The target is the phosphocarrier protein HPr from the Terrabacteria group.

Target sequence: MPEIKVRIASPVGLHARPASQFVKAAARHGGPVSIARPGAEPVDARSMLSVLSLAIGHGEEVVITAEGDNADATLAELSRLVSTADA

Starting minibinder sequence: NPNNSARSRALARLLRAFLAALRSLTRAEAKKKVKELKKLADDPKIKRYIELIMRAIDEIDDEEELNETLARMLRELIDLVEKRAKASKAKSQ

Folding the sequences together gives this model.
Amino acid sequence: MPEIKVRIASPVGLHARPASQFVKAAARHGGPVSIARPGAEPVDARSMLSVLSLAIGHGEEVVITAEGDNADATLAELSRLVSTADA
Amino acid sequence: NPNNSARSRALARLLRAFLAALRSLTRAEAKKKVKELKKLADDPKIKRYIELIMRAIDEIDDEEELNETLARMLRELIDLVEKRAKASKAKSQ
Repeated sequence: MPEIKVRIASPVGLHARPASQFVKAAARHGGPVSIARPGAEPVDARSMLSVLSLAIGHGEEVVITAEGDNADATLAELSRLVSTADA
Repeated sequence: NPNNSARSRALARLLRAFLAALRSLTRAEAKKKVKELKKLADDPKIKRYIELIMRAIDEIDDEEELNETLARMLRELIDLVEKRAKASKAKSQ
């Protein structure tokens, strides 16, 4: 099961516009996508409420997991979105 | 508890009304709706989700992106509340 570990670059963390963009990108994937704090239970990365409930701040690390066809490409896109600061 | 089930159904109705009116509300009006919803919720998880909706209204500057995000959040919350209302009704029968 492909996974990637990435640090959140957004100054506001995974909230507001960065979270919305992340969830929309995850929702375009044709299979399950999960996000978690390291060592914690994953949540559905395609759910805005679930992602926001993690309360992930700037500089915090997350583990993103994807299943299905094109999972590696999806992980690369999601990693890019959260590791680039968004103004 | 029949009062909890009735409150859940009332909450779902208000959430659906909010979603239907979303594009016609100002931010101030939307925040007022969120405060009304919070008063009706008694489940800590649902209260937390309602707080996240309030924060999205404050944090997302672009109006179209806000409306899109709120619609997604409201649909998710409606689904959760309605599932809990159905589960409570089934137990009491």

All structures and changes in binding described here are computed, not measured.

## Variant 1: Y49H and I60M

Together, Y49H and I60M are predicted to be advantageous. In the binder's third helix, His49 rests against target Leu49 just as the tyrosine did. In the following loop, Ile60 touched only target Ala16, whereas Met60 also reaches Arg17. The longer, more flexible side chain may explain the gain, although neither mutation is tested alone. Both are carried forward.

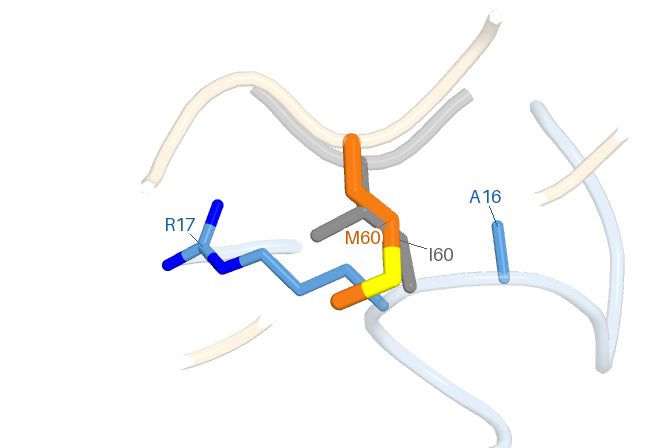
I60M beside target Ala16 and Arg17, with the old side chain in gray, the new one in orange and target residues in blue. Dashes in these pictures mark polar contacts in a single prediction; the discussion ignores those that don't recur across predictions.

## Variant 2: R55Y and E68A

R55Y with E68A is expected to hurt severely. In the running best, binder Arg55 grazes target His15, while Glu68, in the fourth helix, forms a salt bridge with target Lys24. Alanine cannot keep that charge pair, which is one plausible cost. The variant has no reliable modelled placement on the target, so its new contacts are unknown, and it is dropped.

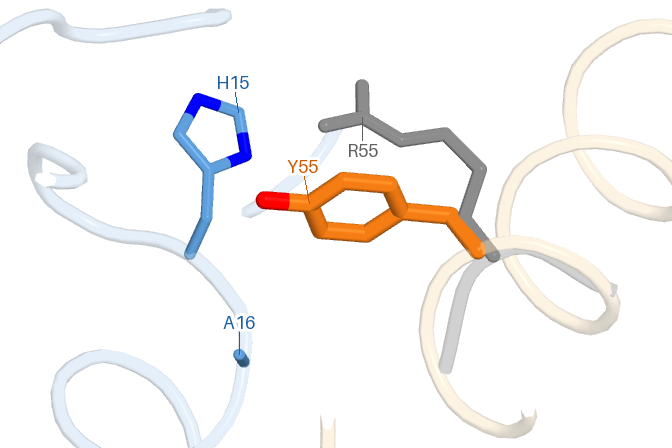
R55Y with target His15 and Ala16.

## Variant 3: E59K and R72V

The pair E59K and R72V is predicted to be very damaging. Binder Glu59, in the third helix, had hydrogen-bonded to target His15, and Arg72, in the fourth, lay across target Val23 and Met48. No dependable complex emerges for the variant. Valine may be too short to replace arginine's long hydrocarbon stem, but the charge reversal at position 59 could also contribute. Neither mutation is kept.

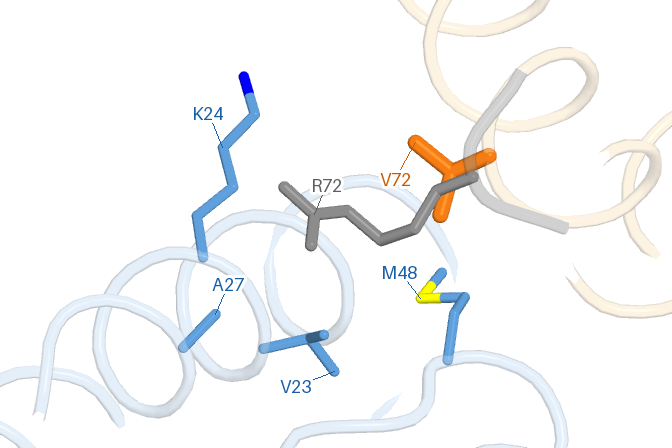
R72V with target Val23, Lys24, Ala27 and Met48.

## Variant 4: A56V and E82K

Combining A56V with E82K is expected to help. Ala56, in the binder's third helix, made no lasting contact, while the larger valine just reaches target Leu52. Position 82, in the fourth helix, has no steady partner on the target before or after. A little extra hydrophobic contact may be useful, but so light a touch hardly explains the result. This variant becomes the running best.

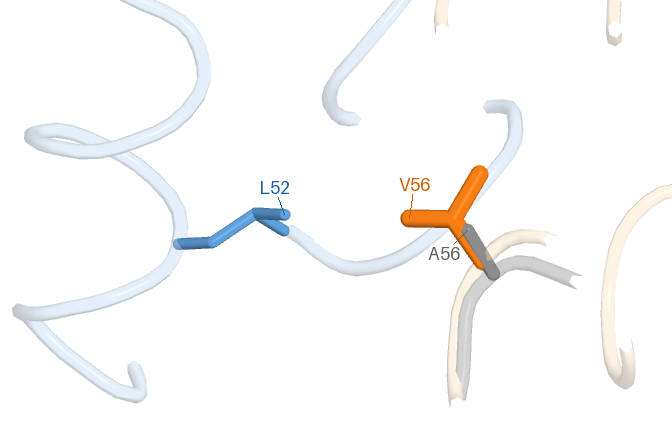
A56V beside target Leu52.

## Variant 5: E68M and R72F

E68M and R72F together are predicted to be highly damaging and are not retained. Binder Met68 gives up the salt bridge to target Lys24 and finds no steady replacement. Phe72 keeps the arginine's contact with target Val23 and adds Met48. Elsewhere, binder Arg55, Glu59 and Thr69 lose their respective contacts with target His15, Ala16 and Met48. Hydrophobic bulk here appears to be a poor substitute for the charged side chains, perhaps because it shifts how the binder sits.

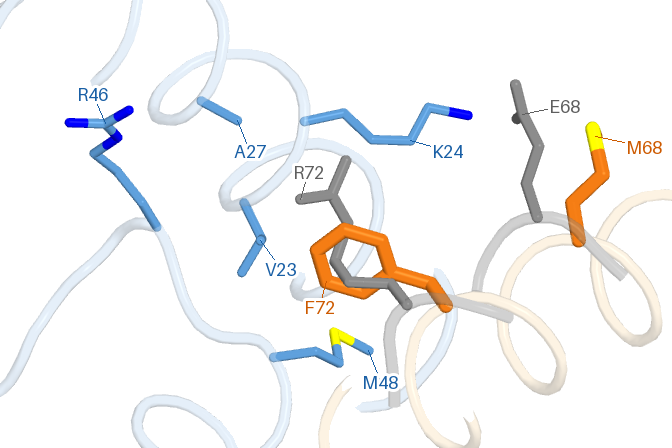
R72F and E68M with target Val23, Lys24, Ala27, Arg46 and Met48.

## Variant 6: R55H and E68R

The variant carrying R55H and E68R is expected to hurt binding. The shorter His55 loses the binder's hydrogen bond to target His15. Arg68 places a positive charge near target Lys24, where glutamate had supplied a complementary negative one. With variants 2 and 5, this suggests that position 68 needs an acid, though each replacement comes with a second mutation. The running best stands.

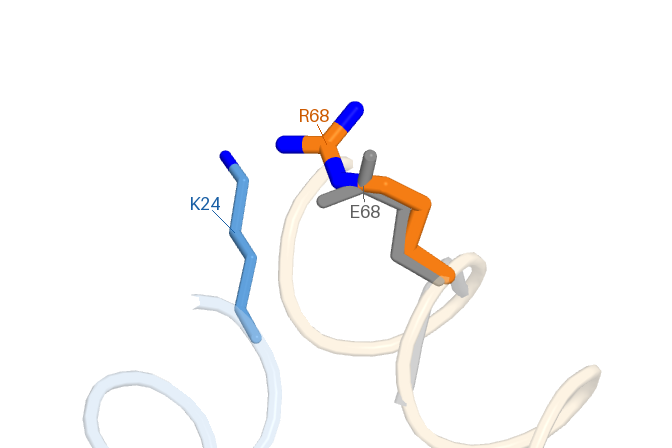
E68R beside target Lys24.

## Variant 7: E65D and R72K

Introducing E65D with R72K is predicted to be damaging. Glu65, in the binder's fourth helix, both lay against target Arg17 and formed a salt bridge with it. Aspartate, one methylene shorter, keeps only the bridge. Lys72 trades contact with target Val23 for Met48 and a hydrogen bond to the Arg46 backbone, while binder Leu52 gains contact with target Ser53. The lost packing may outweigh these additions, and the pair is set aside.

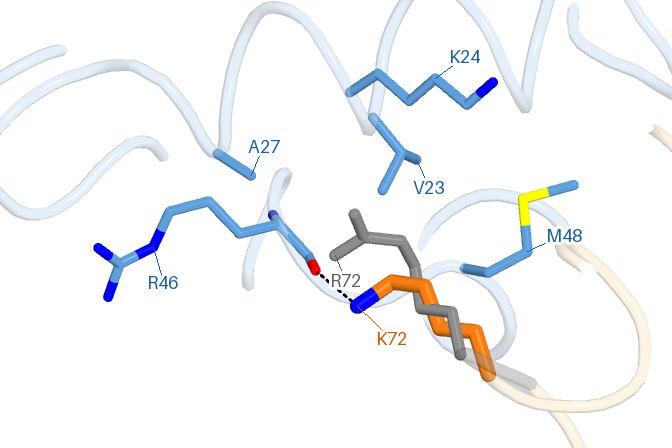
R72K with target Val23, Lys24, Ala27, Arg46 and Met48.

## Variant 8: L52Y and E76L

L52Y plus E76L is expected to hurt greatly. In the running best, Leu52 of the binder's third helix meets the target's own Leu52. Glu76, in the fourth helix, hydrogen-bonds to target Ser47 and to the backbone of Met48 and Leu49. A carboxylate suits this spot, where a target helix begins and backbone amides typically lack partners. Leucine cannot make those bonds, a likely reason for the loss, but the variant's placement is too uncertain to confirm it. Both mutations are discarded.

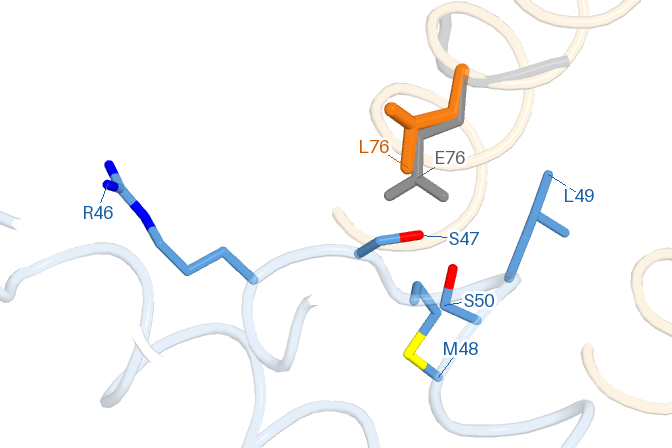
E76L, laid onto the earlier design's pose, with target Arg46, Ser47, Met48, Leu49 and Ser50.

## Variant 9: L52I and E65H

The combination of L52I and E65H is predicted to be strongly damaging and is not adopted. Binder Ile52 still touches target Leu52 and adds Ser53. His65 stays against target Arg17 but forms no salt bridge. Binder Arg55, Met60 and Arg72 also lose their respective contacts with target His15, Arg17 and Val23. Read alongside variant 7, this suggests that position 65 benefits from both the charge and the length of glutamate.

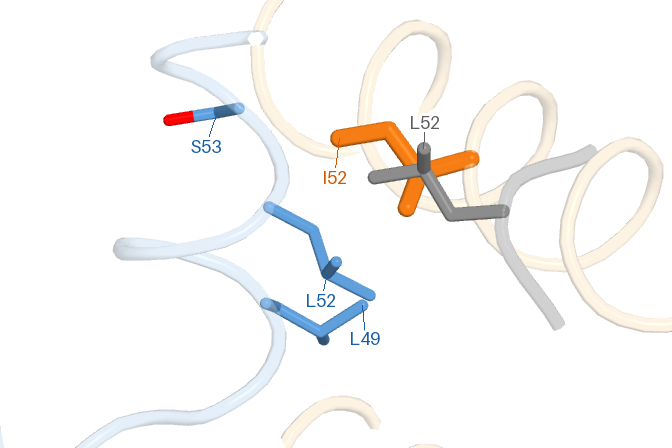
L52I with target Leu49, Leu52 and Ser53.

## Variant 10: E59I and E76R

Pairing E59I with E76R is expected to hurt badly. Binder Glu59 had rested on target Ala16, and Glu76 had held the target segment from Ser47 to Leu49. The variant cannot be positioned with confidence. Arginine donates hydrogen bonds where the target's backbone amides need an acceptor, so losing Glu76 is again a plausible cause, though its effect is not isolated. The running best is unchanged.

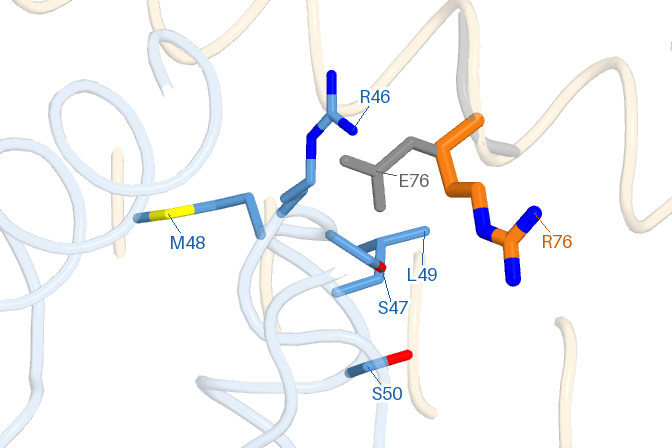
E76R, superimposed on the earlier design's pose, with target Arg46 through Ser50.

## Variant 11: H49L and M60K

H49L with M60K is predicted to be severely damaging. The binder's new Leu49 preserves the histidine's contact with target Leu49. Lys60, however, makes no stable contact where methionine covered target Ala16 and Arg17, and binder Arg72 leaves target Val23. Repulsion between the lysine and target Arg17 could account for the lost packing at the loop. Neither mutation goes forward.

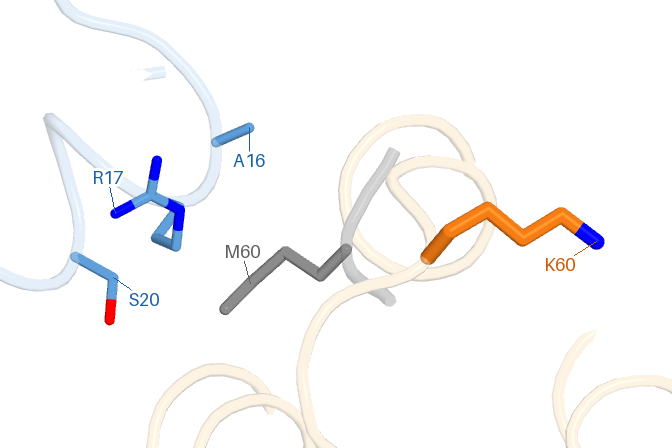
M60K with target Ala16, Arg17 and Ser20.

## Variant 12: L52Y and M73L

Together, L52Y and M73L are expected to hurt substantially, and both are dropped. Met73, in the binder's fourth helix, spanned a hydrophobic patch formed by target Met48, Leu49 and Leu52. The shorter, branched leucine no longer reaches the last of these. Binder Tyr52 keeps contact with target Leu52 and extends to Ser53. Incomplete coverage of the patch may be responsible, as may the bulk of the tyrosine.

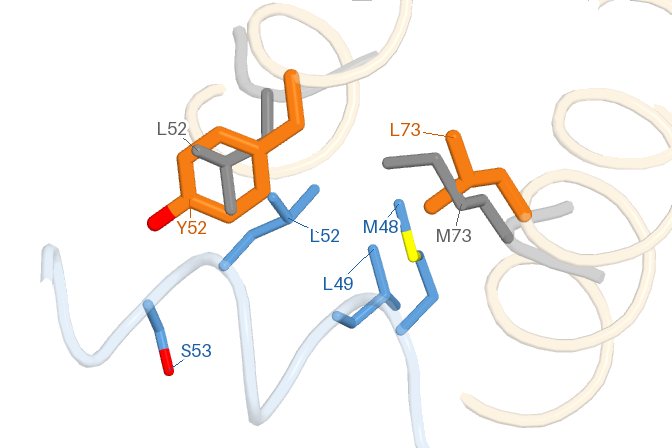
M73L and L52Y with target Met48, Leu49, Leu52 and Ser53.

## Variant 13: L52V and M73W

L52V combined with M73W is predicted to be very damaging. Binder Val52 still meets target Leu52, but Trp73 retains only target Leu49 from the patch that methionine covered. Binder His49 gains a hydrogen bond to target Ser53, and Val56 settles against target Leu52, while contacts with target His15, Ala16 and Val23 disappear. The rigid indole may fit poorly and displace the binder. The running best keeps its leucine and methionine.

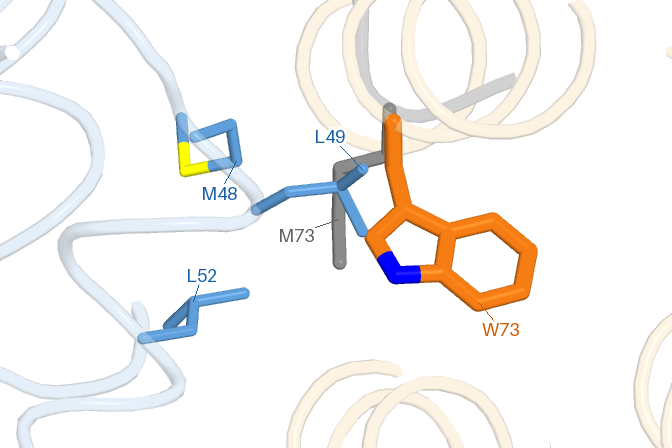
M73W with target Met48, Leu49 and Leu52.

## Variant 14: H49L and R72K

H49L and R72K are predicted to be tolerated, leaving binding about the same, and are not carried forward. Binder Leu49 again maintains contact with target Leu49. Lys72 keeps target Val23 this time, adding Met48 and a hydrogen bond to the Arg46 backbone. Each mutation appeared earlier in an unfavorable pair, so their neutrality here points to M60K in variant 11 and E65D in variant 7 as the likelier causes of harm.

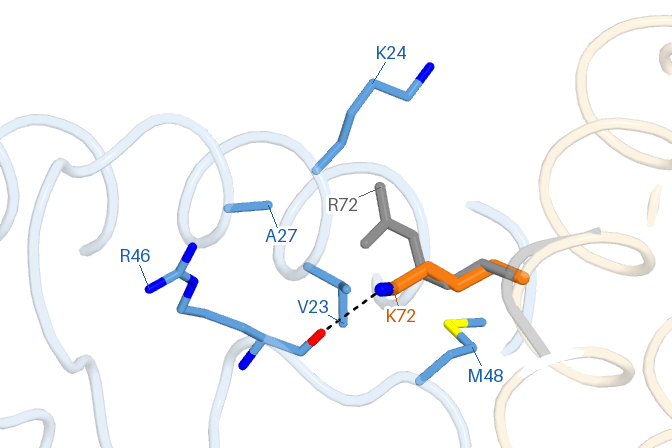
R72K among target Val23, Lys24, Ala27, Arg46 and Met48.

## Variant 15: L52N and E59A

The pair L52N and E59A is expected to help. Binder Asn52 lies against target Leu52 as the leucine did, Ala59 only brushes target Ala16 where glutamate had packed, and Arg55 loses its hydrogen bond to target His15. These contacts do not explain the gain. They do suggest that neither Glu59 nor the bond to target His15 is essential. Both mutations join the running best.

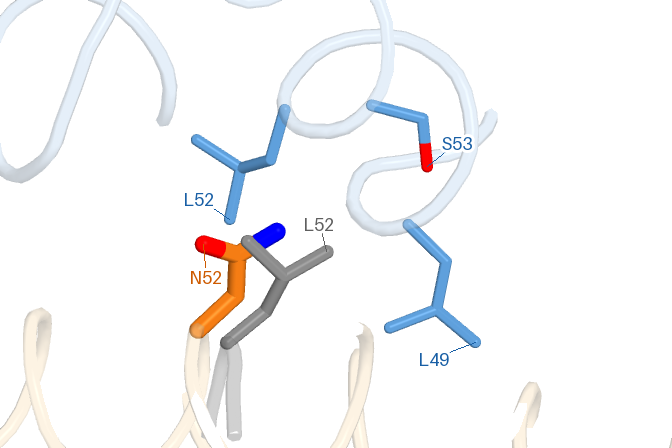
L52N with target Leu49, Leu52 and Ser53.

## Variant 16: K32A and R48L

K32A with R48L is predicted to be tolerated, with no clear change in binding. Position 32, in the binder's second helix, has no lasting target contact as either residue. Arg48, in the third helix, also has none in the running best, and leucine there only skims target Ser53. Both positions appear peripheral, and the mutations are not kept.

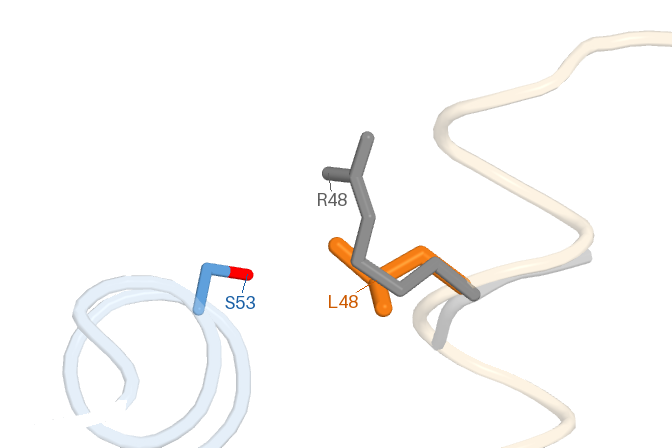
R48L beside target Ser53.

## The final design

The best design overall is variant 15, which carries Y49H, L52N, A56V, E59A, I60M and E82K. It is predicted to bind far better than the starting design, and its interface is modelled with confidence.

Final sequence: NPNNSARSRALARLLRAFLAALRSLTRAEAKKKVKELKKLADDPKIKRHIENIMRVIDAMDDEEELNETLARMLRELIDLVKKRAKASKAKSQ

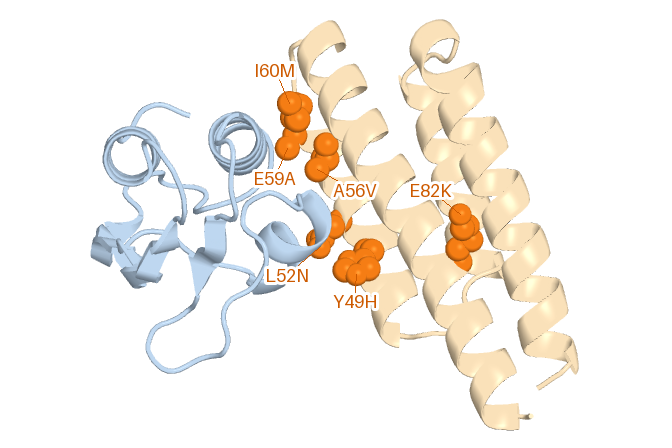
The final complex, with the target in pale blue, the binder in pale orange and side chains that differ from the start as orange spheres.

The predictions favor an interface carried by the binder's fourth helix, although paired mutations make each residue's role an inference. Glu76 accepts hydrogen bonds from target Ser47 and the adjacent backbone. Flexible Met73 covers target Met48, Leu49 and Leu52, flanked by two untested binder residues: Thr69, which meets target Ser20 and Met48, and Leu77, which meets target Leu49. Glutamates at positions 65 and 68 pair with target Arg17 and Lys24, and position 72 suits a long arginine or lysine lying over target Val23 and Met48.

Outside that helix, the favored binder has methionine at 60 against target Ala16 and Arg17, histidine or leucine at 49, and modest side chains at 52, 56 and 59, here asparagine, valine and alanine. The predictions argue against replacing the carboxylate at 76, shortening or neutralizing the acids at 65 and 68, putting a branched or bulky residue at 73, and bringing positive charge up to target Arg17 or Lys24.